Interviewer: How does the starting design sit on its target, an ImmA/IrrE family metallo-endopeptidase from an unclassified Commensalibacter?

Target: MARQLLETLPDQTKKLITPFLGMRPVPLGKIAKEFGVKVFTSPLEQGISGQIAKEGNDFVIRINKYESRQRQRFTLAHELAHFFLHKDIIENEGSIKDNTLYRSGNSDAVEAQANRLAAEIIMPDEKIKDDLNYLRQNMDEETFDMIASKWEVSNQALRIKLLTVGG

Starting minibinder: MNEDDREWDDDGPNYRRPRPYPSEFSEAFSELAMFILDFRKRLADSDDEDIRRLLWLIRQILIEIAGNSRFYF

Folding the sequences together gives this model.
């Protein structure tokens, strides 16, 4: 059984996150507030889904206001994942921007870790397991739509979750 | 803090938007992912280790590609 990135976080961090993971949809803003992270929707440039930056003493996440709610929620989970996993990068470089136009070896690995933890936060494995099993037995568009709507994620995010969590 | 910033609201509108027509690559990824998921279901009890290894490899490739954030949208 593959170990979750969530389990690698410090015990105190996991204790603070865990109560929110039982809620539907997962309340990403409340999680951010628990850690003093400020979150805004902002008119960002096309191609930038979101960013996290250190502004003074605060960590600030900005989510592109022009994107769908499901995409905004995944982006928020992704930027929170950077806060949990890549805080040193944010402090040393001032920010991490989710820009699909740039690729580097370190940047690719950092983004992949953020995506993986984001998926574990927004669709916690133990909480979504029964829905994934039901979906495996009923793989049609209506069932995908129903479950994706329940979790407030895109159908594509749900397909990726099905691939990553064993049946 | 920018003048156009708005505080995030967990209870904001949650209407699902119809997806725009996806790229040919995104459609191919989705079709292959669905095929692999269905194929694994049909071959869960297969004794052919080469087939199981091939499916495992294709799954790992898809997971690696999905690590790119553009496929979570």
């Amino acid at each position: 059984m593959a170990r979750q990135l969530l389990e690698t976080l410090p015990d105190q961090t996991k204790k603070l996150i865990t109560p929110f993971l039982g809620m539907r949809p997962v309340p990403l803003g409340k999680i951010a507030k628990e850690f003093g992270v400020k979150v805004f929707t902002s008119p960002l440039e096309q191609g930038i889904s979101g960013q996290i930056a250190k502004e003074g003493n605060d960590f600030v996440i900005r989510i592109n206001k022009y994107e769908s709610r499901q995409r905004q929620r995944f982006t928020l989970a992704h930027e929170l994942a950077h806060f949990f996993l890549h805080k040193d990068i944010i402090e040393n470089e001032g920010s991490i921007k989710d820009n699909t136009l740039y690729r580097s070896g370190n940047s690719d690995a950092v983004e992949a870790q953020a995506n993986r933890l984001a998926a574990e936060i927004i669709m916690p494995d133990e909480k979504i397991k029964d829905d994934l099993n039901y979906l495996r037995q009923n793989m049609d568009e209506e069932t995908f739509d129903m479950i994706a709507s329940k979790w407030e994620v895109s159908n594509q995010a749900l397909r990726i979750k099905l691939l990553t969590v064993g049946g | 803090m920018n003048e156009d910033d708005r505080e995030w609201d967990d209870d904001g509108p949650n209407y699902r938007r119809p997806r725009p027509y996806p790229s040919e690559f995104s459609e191919a990824f989705s079709e292959l992912a669905m095929f692999i998921l269905d194929f694994r279901k049909r071959l869960a009890d297969s004794d052919d280790e080469d087939i199981r290894r091939l499916l495992w490899l294709i799954r790992q490739i898809l997971i690696e590609i999905a690590g790119n954030s553009r496929f979570y949208f």

Designer: Its long opening loop pairs with the target's strand at V39 and T41. Its helices rest on target I160 and L163, and its tail reaches target F74. Nothing here has been made or assayed; structures and outcomes alike are computed.

Interviewer: What does Y15M/N68H/Y72W do to the binder?

Designer: It is predicted to be tolerated, without gain. W72 keeps the tyrosine's contacts and adds target K161, while H68 reaches target D108 and A112. Extra contact alone isn't enough, and the starting design remains the current lead.

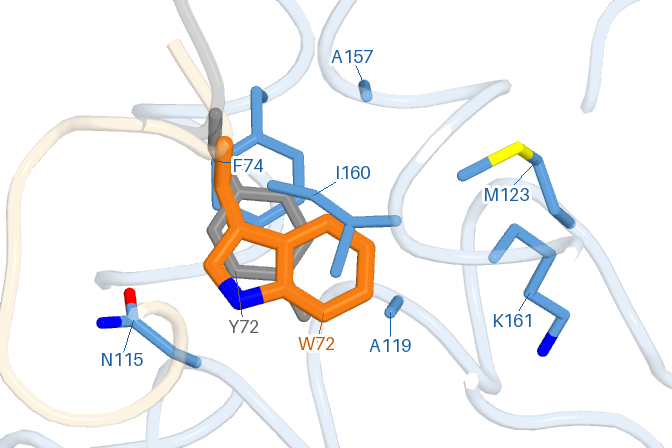
Y72W near target F74, I160 and K161, with the old side chain gray, the new orange and target residues blue. Only one of the repeated predictions is pictured each time, with dashes for its possible hydrogen bonds; the text follows the consensus of the predictions, so the two can differ.

Interviewer: And G67Y, in the second helix?

Designer: This mutant outperforms the start in silico and becomes the current lead. Glycine offers only a backbone hydrogen bond to target N115. Tyrosine keeps it and lies against target A112, N115, R116 and T164, probably filling unused space.

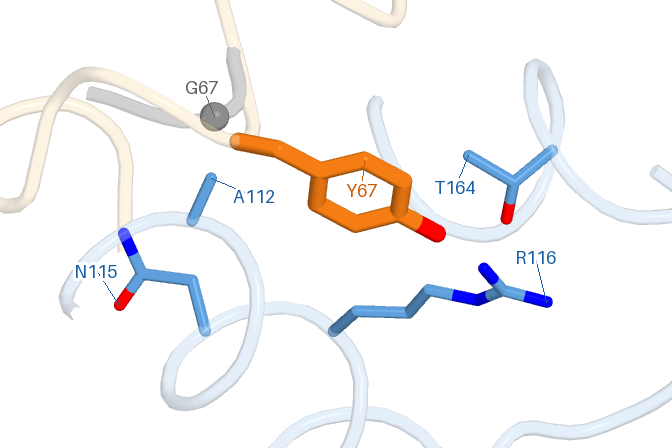
G67Y with target A112, N115, R116 and T164.

Interviewer: How about Y67F/R70L/Y72N?

Designer: It underperforms in silico and is dropped. F67 shifts away from target R116 and T164, L70 loses the backbone bond to target R71, and small, polar N72 leaves target I160. Any of these could contribute.

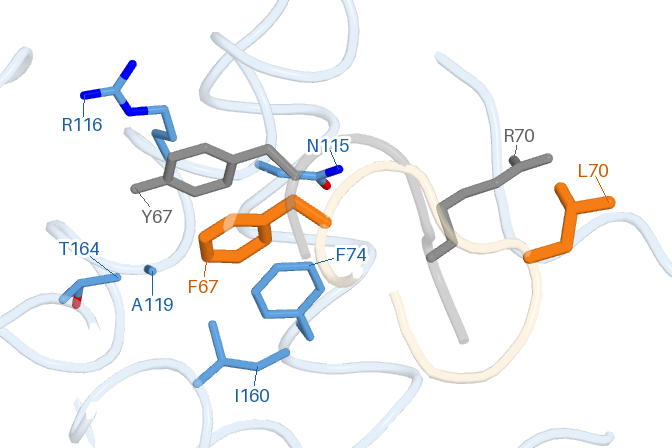
R70L and Y67F, old binder overlaid on the new pose, near target F74, N115 and I160.

Interviewer: What happens with D10V/A33Q/K41Q?

Designer: The prediction is severely damaging, with no reliable placement of the binder, so explanations are tentative. Valine cannot reproduce D10's side-chain hydrogen bonds to the target backbone at L28 through K30. Q33 also puts a polar group where alanine meets target L163.

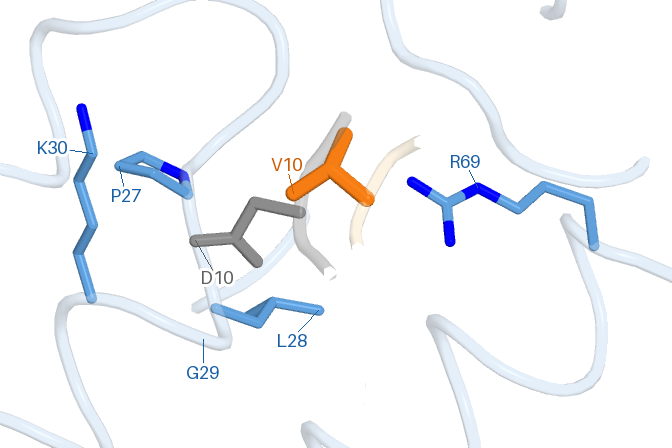
D10V with target P27, L28, G29, K30 and R69.

Interviewer: And F71Y alone?

Designer: That is neutral in silico and isn't kept. Either ring only grazes target R71, so the hydroxyl apparently has little to offer.

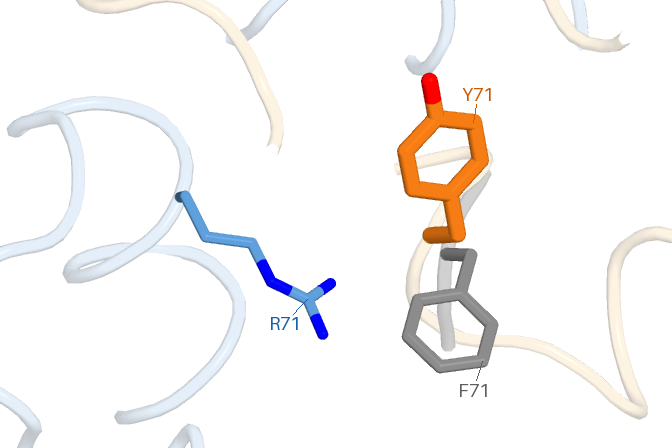
F71Y beside target R71.

Interviewer: What about F29L/L37E/Y67F?

Designer: It is predicted to be damaging. L29 still meets target I160. E37 gains a salt bridge to target R136 but leaves M139 and L163, perhaps a poor exchange for hydrophobic packing. F67 loses target A112 too, so blame stays divided.

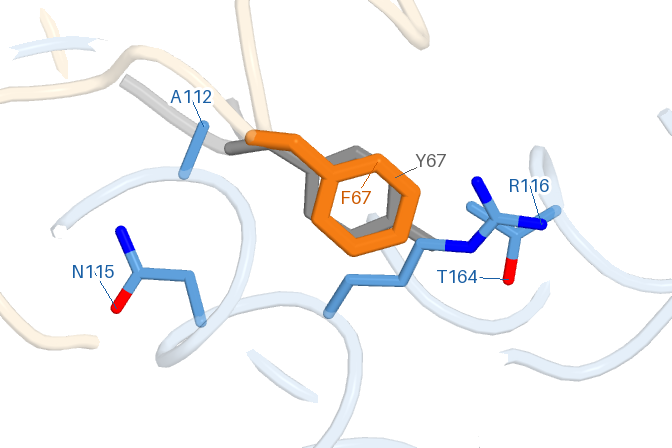
Y67F with target A112, N115, R116 and T164.

Interviewer: How does W8Y/P18R/A33L/Y72F fare?

Designer: It outperforms the current lead in silico and replaces it. The smaller Y8 preserves backbone pairing with target V39 and packing on L76. L33 lies against target R159, F72 moves to target Q156, and R18 brushes target Y66. Binder E64 also gains a salt bridge to target R116. No swap can be credited separately.

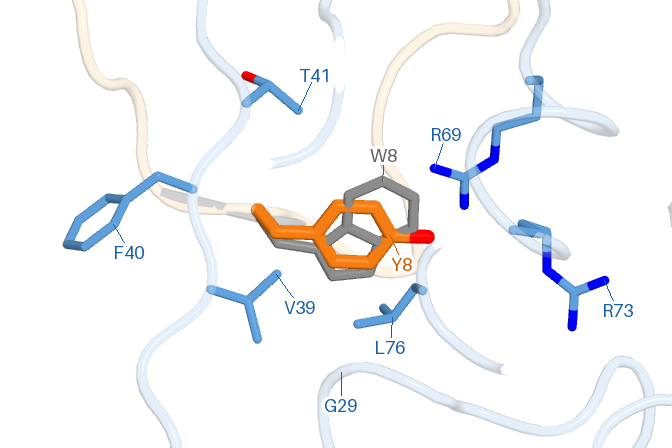
W8Y near target G29, V39, T41 and L76.

Interviewer: And M1D/N2D/F39A?

Designer: Predicted to be advantageous, it becomes the current lead. D1 gives up methionine's contact with target F40, while D2 hydrogen-bonds to target Y66. Binder position 39 has no lasting contact either way. These small changes don't clearly explain the gain.

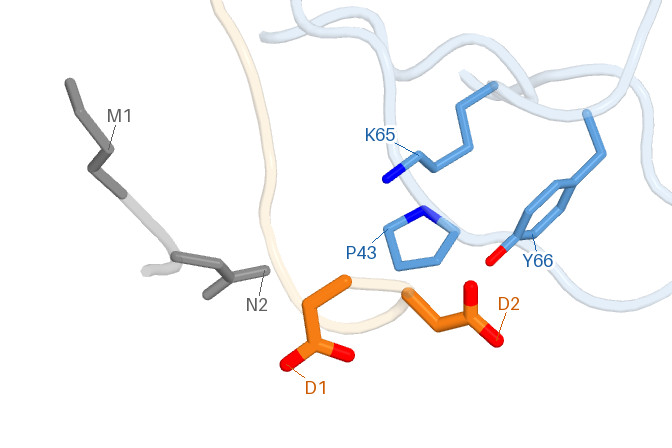
N2D and M1D, old binder overlaid on the new pose, near target P43, K65 and Y66.

Interviewer: What comes of E3D/D5E/R19P?

Designer: It is predicted to be tolerated, leaving the current lead in place. The longer E5 retains aspartate's hydrogen bond to target S42 and salt bridge to R62. Binder positions 3 and 19 remain peripheral.

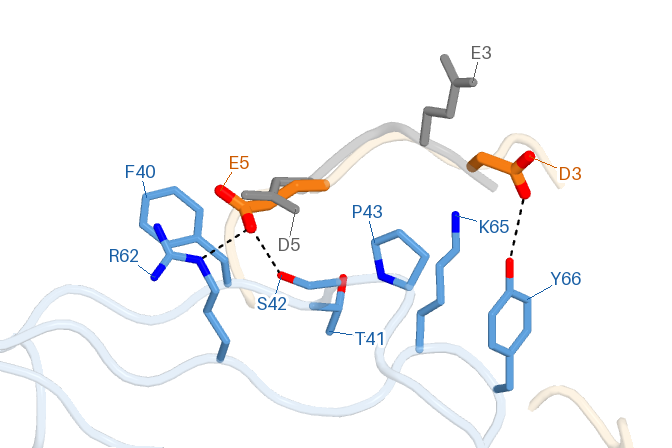
D5E and E3D near target F40, S42, R62 and Y66.

Interviewer: And D5E/F29H/L54I?

Designer: This one underperforms badly in silico. E5 keeps its partners, H29 merely skims target Q156, and I54 stays off the interface, so their contacts don't explain it. Binder Y67 does lose target I160 and its bond to T164, possibly because the helices settle differently.

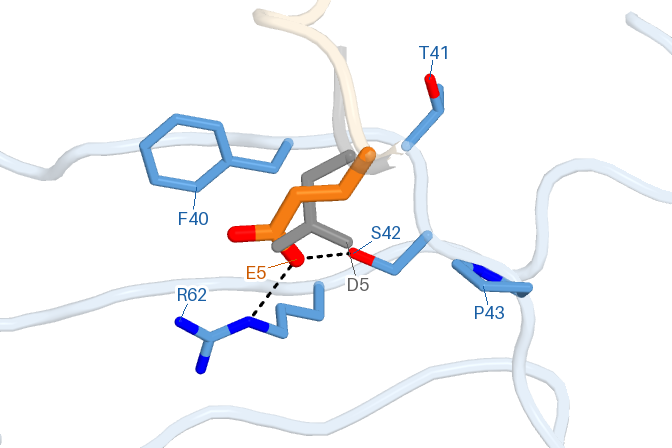
D5E with target F40, S42 and R62.

Interviewer: What about Y8F/R40L/F73K?

Designer: It is predicted to be highly damaging. F8 keeps the strand pairing, and L40 stays marginal. K73, however, abandons target F74, A157 and I160 for R71 and H78. Removing a ring from that hydrophobic patch is a plausible cause, though unproven.

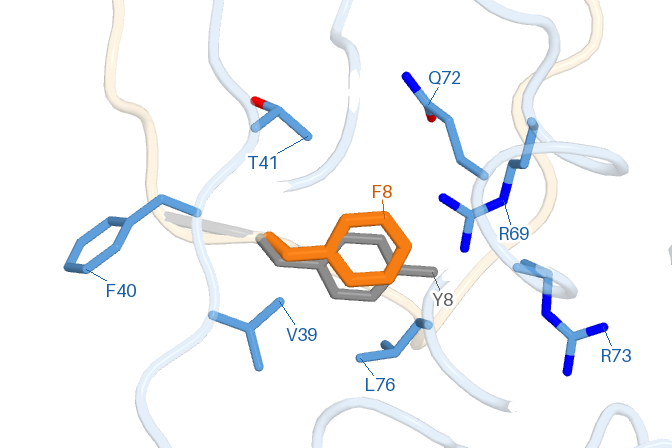
Y8F near target V39, T41 and L76.

Interviewer: How does S30P/L37V/R70V do?

Designer: In silico it underperforms by a wide margin. P30 loses serine's hydrogen bonds to target R159 and may distort the first helix. The shorter V37 also leaves that arginine, and V70 forfeits salt bridges to target E79 and D98.

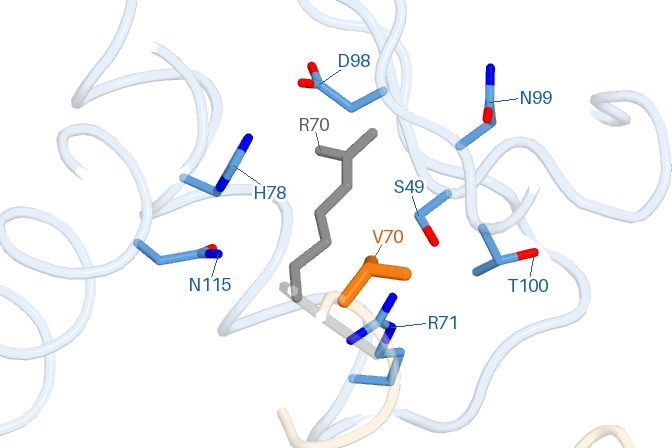
R70V near target R71, H78, D98 and T100.

Interviewer: And D2Y/D9E/Y15N/F71I?

Designer: The prediction is essentially unchanged, and the mutant isn't kept. Y2 trades a bond to target Y66 for packing on R62, E9 loses its backbone bond to target R69, N15 loses fleeting contacts, and I71 finds target T100. These positions seem permissive, unless their effects cancel.

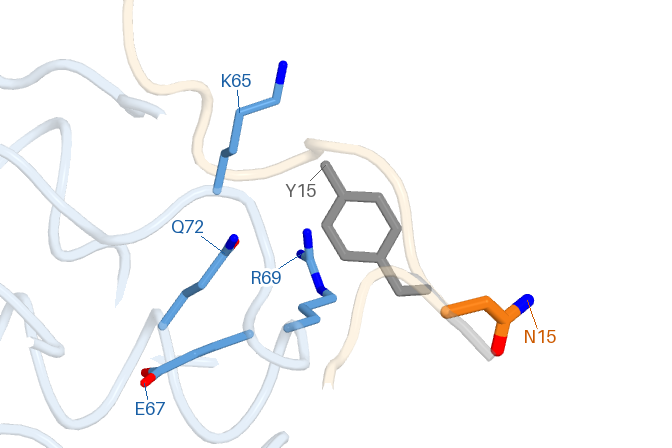
Y15N near target K65, E67, R69 and Q72.

Interviewer: What does D5E/D38K/R70N give?

Designer: A mutant predicted to be advantageous, and a new current lead. E5 holds target S42 and R62, and K38 still touches target M139. N70 gives up arginine's salt bridges but hydrogen-bonds to target E111 and N115, and no longer puts positive charge beside target R71. That may help, though the swap isn't isolated.

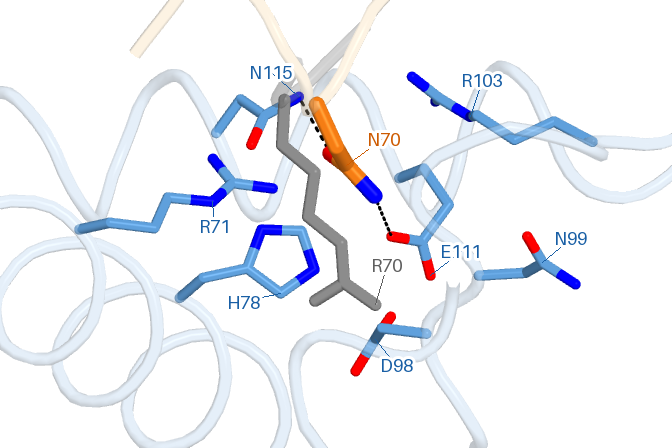
R70N near target R71, D98, E111 and N115.

Interviewer: And F29M/R40K/R59L/I63L?

Designer: It underperforms sharply in silico. Leucine cannot supply R59's hydrogen bonds to the target backbone at L163 and T164, and L63 loses target L163. Those losses seem likelier causes than K40, which keeps its bond to target G167, or M29, which loses only a glancing contact.

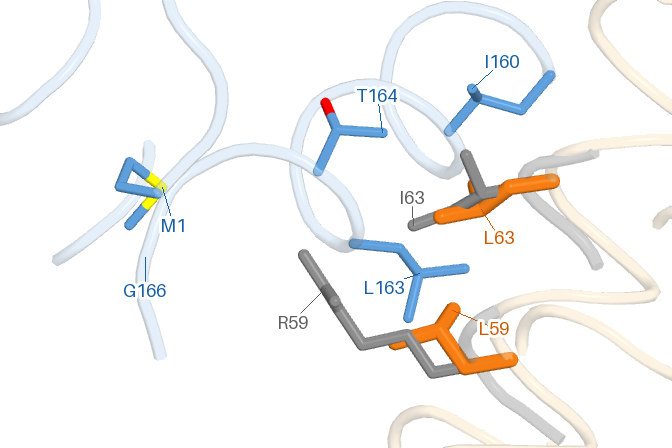
I63L and R59L near target I160, L163 and T164.

Interviewer: What about K38Y/F72M/F73Y?

Designer: It is predicted to be damaging and is set aside. Y38 stays on target M139, but M72 leaves target Q156 for F74, N115 and I160, while Y73 slips off target A157 and I160. Binder Y67 loses its bond to target T164 as well. The rearranged tail may fit less well.

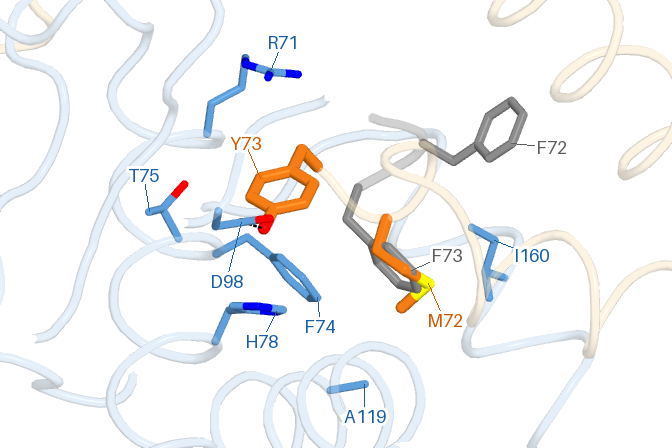
F73Y and F72M near target R71, F74, T75 and I160.

Interviewer: Which design comes out best overall?

Designer: The current lead, carrying G67Y, W8Y/P18R/A33L/Y72F, M1D/N2D/F39A and D5E/D38K/R70N. It far outperforms the start in silico, with a confidently modelled interface.

Final sequence: DDEDEREYDDDGPNYRRRRPYPSEFSEAFSELLMFILKARKRLADSDDEDIRRLLWLIRQILIEIAYNSNFFF

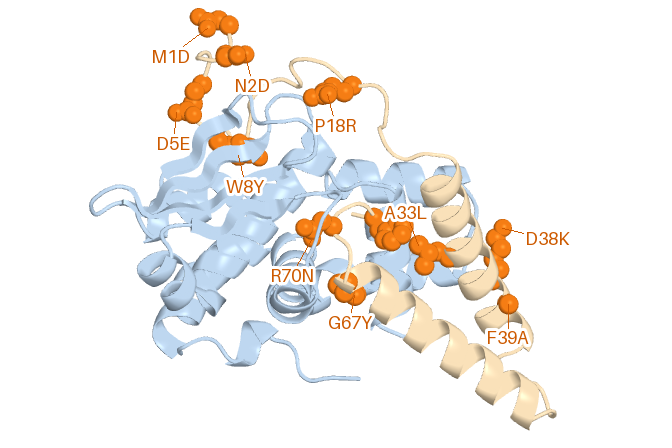
The final complex, target pale blue and binder pale orange, with side chains that differ from the start as orange spheres.

Interviewer: So what does this target want from a binder?

Designer: The predictions favor an opening loop with an acid at position 5 for target R62, an aromatic at 8 over target V39 and L76, and D10 bonding to the target backbone.

On the helices, they favor hydrophobic L37 and I63 around target L163, S30 bonding to target R159, and R59 holding the target backbone. Y67, lying across target N115, R116 and T164, is the one gain traced to a single swap. The tail does best with polar N70 and phenylalanines at 72 and 73, the latter on target F74 and I160.

They argue against charge at binder positions 37 or 73, proline at 30, and removing the hydrogen-bonding side chains at 10 or 59, although each warning comes from a mutant with several swaps.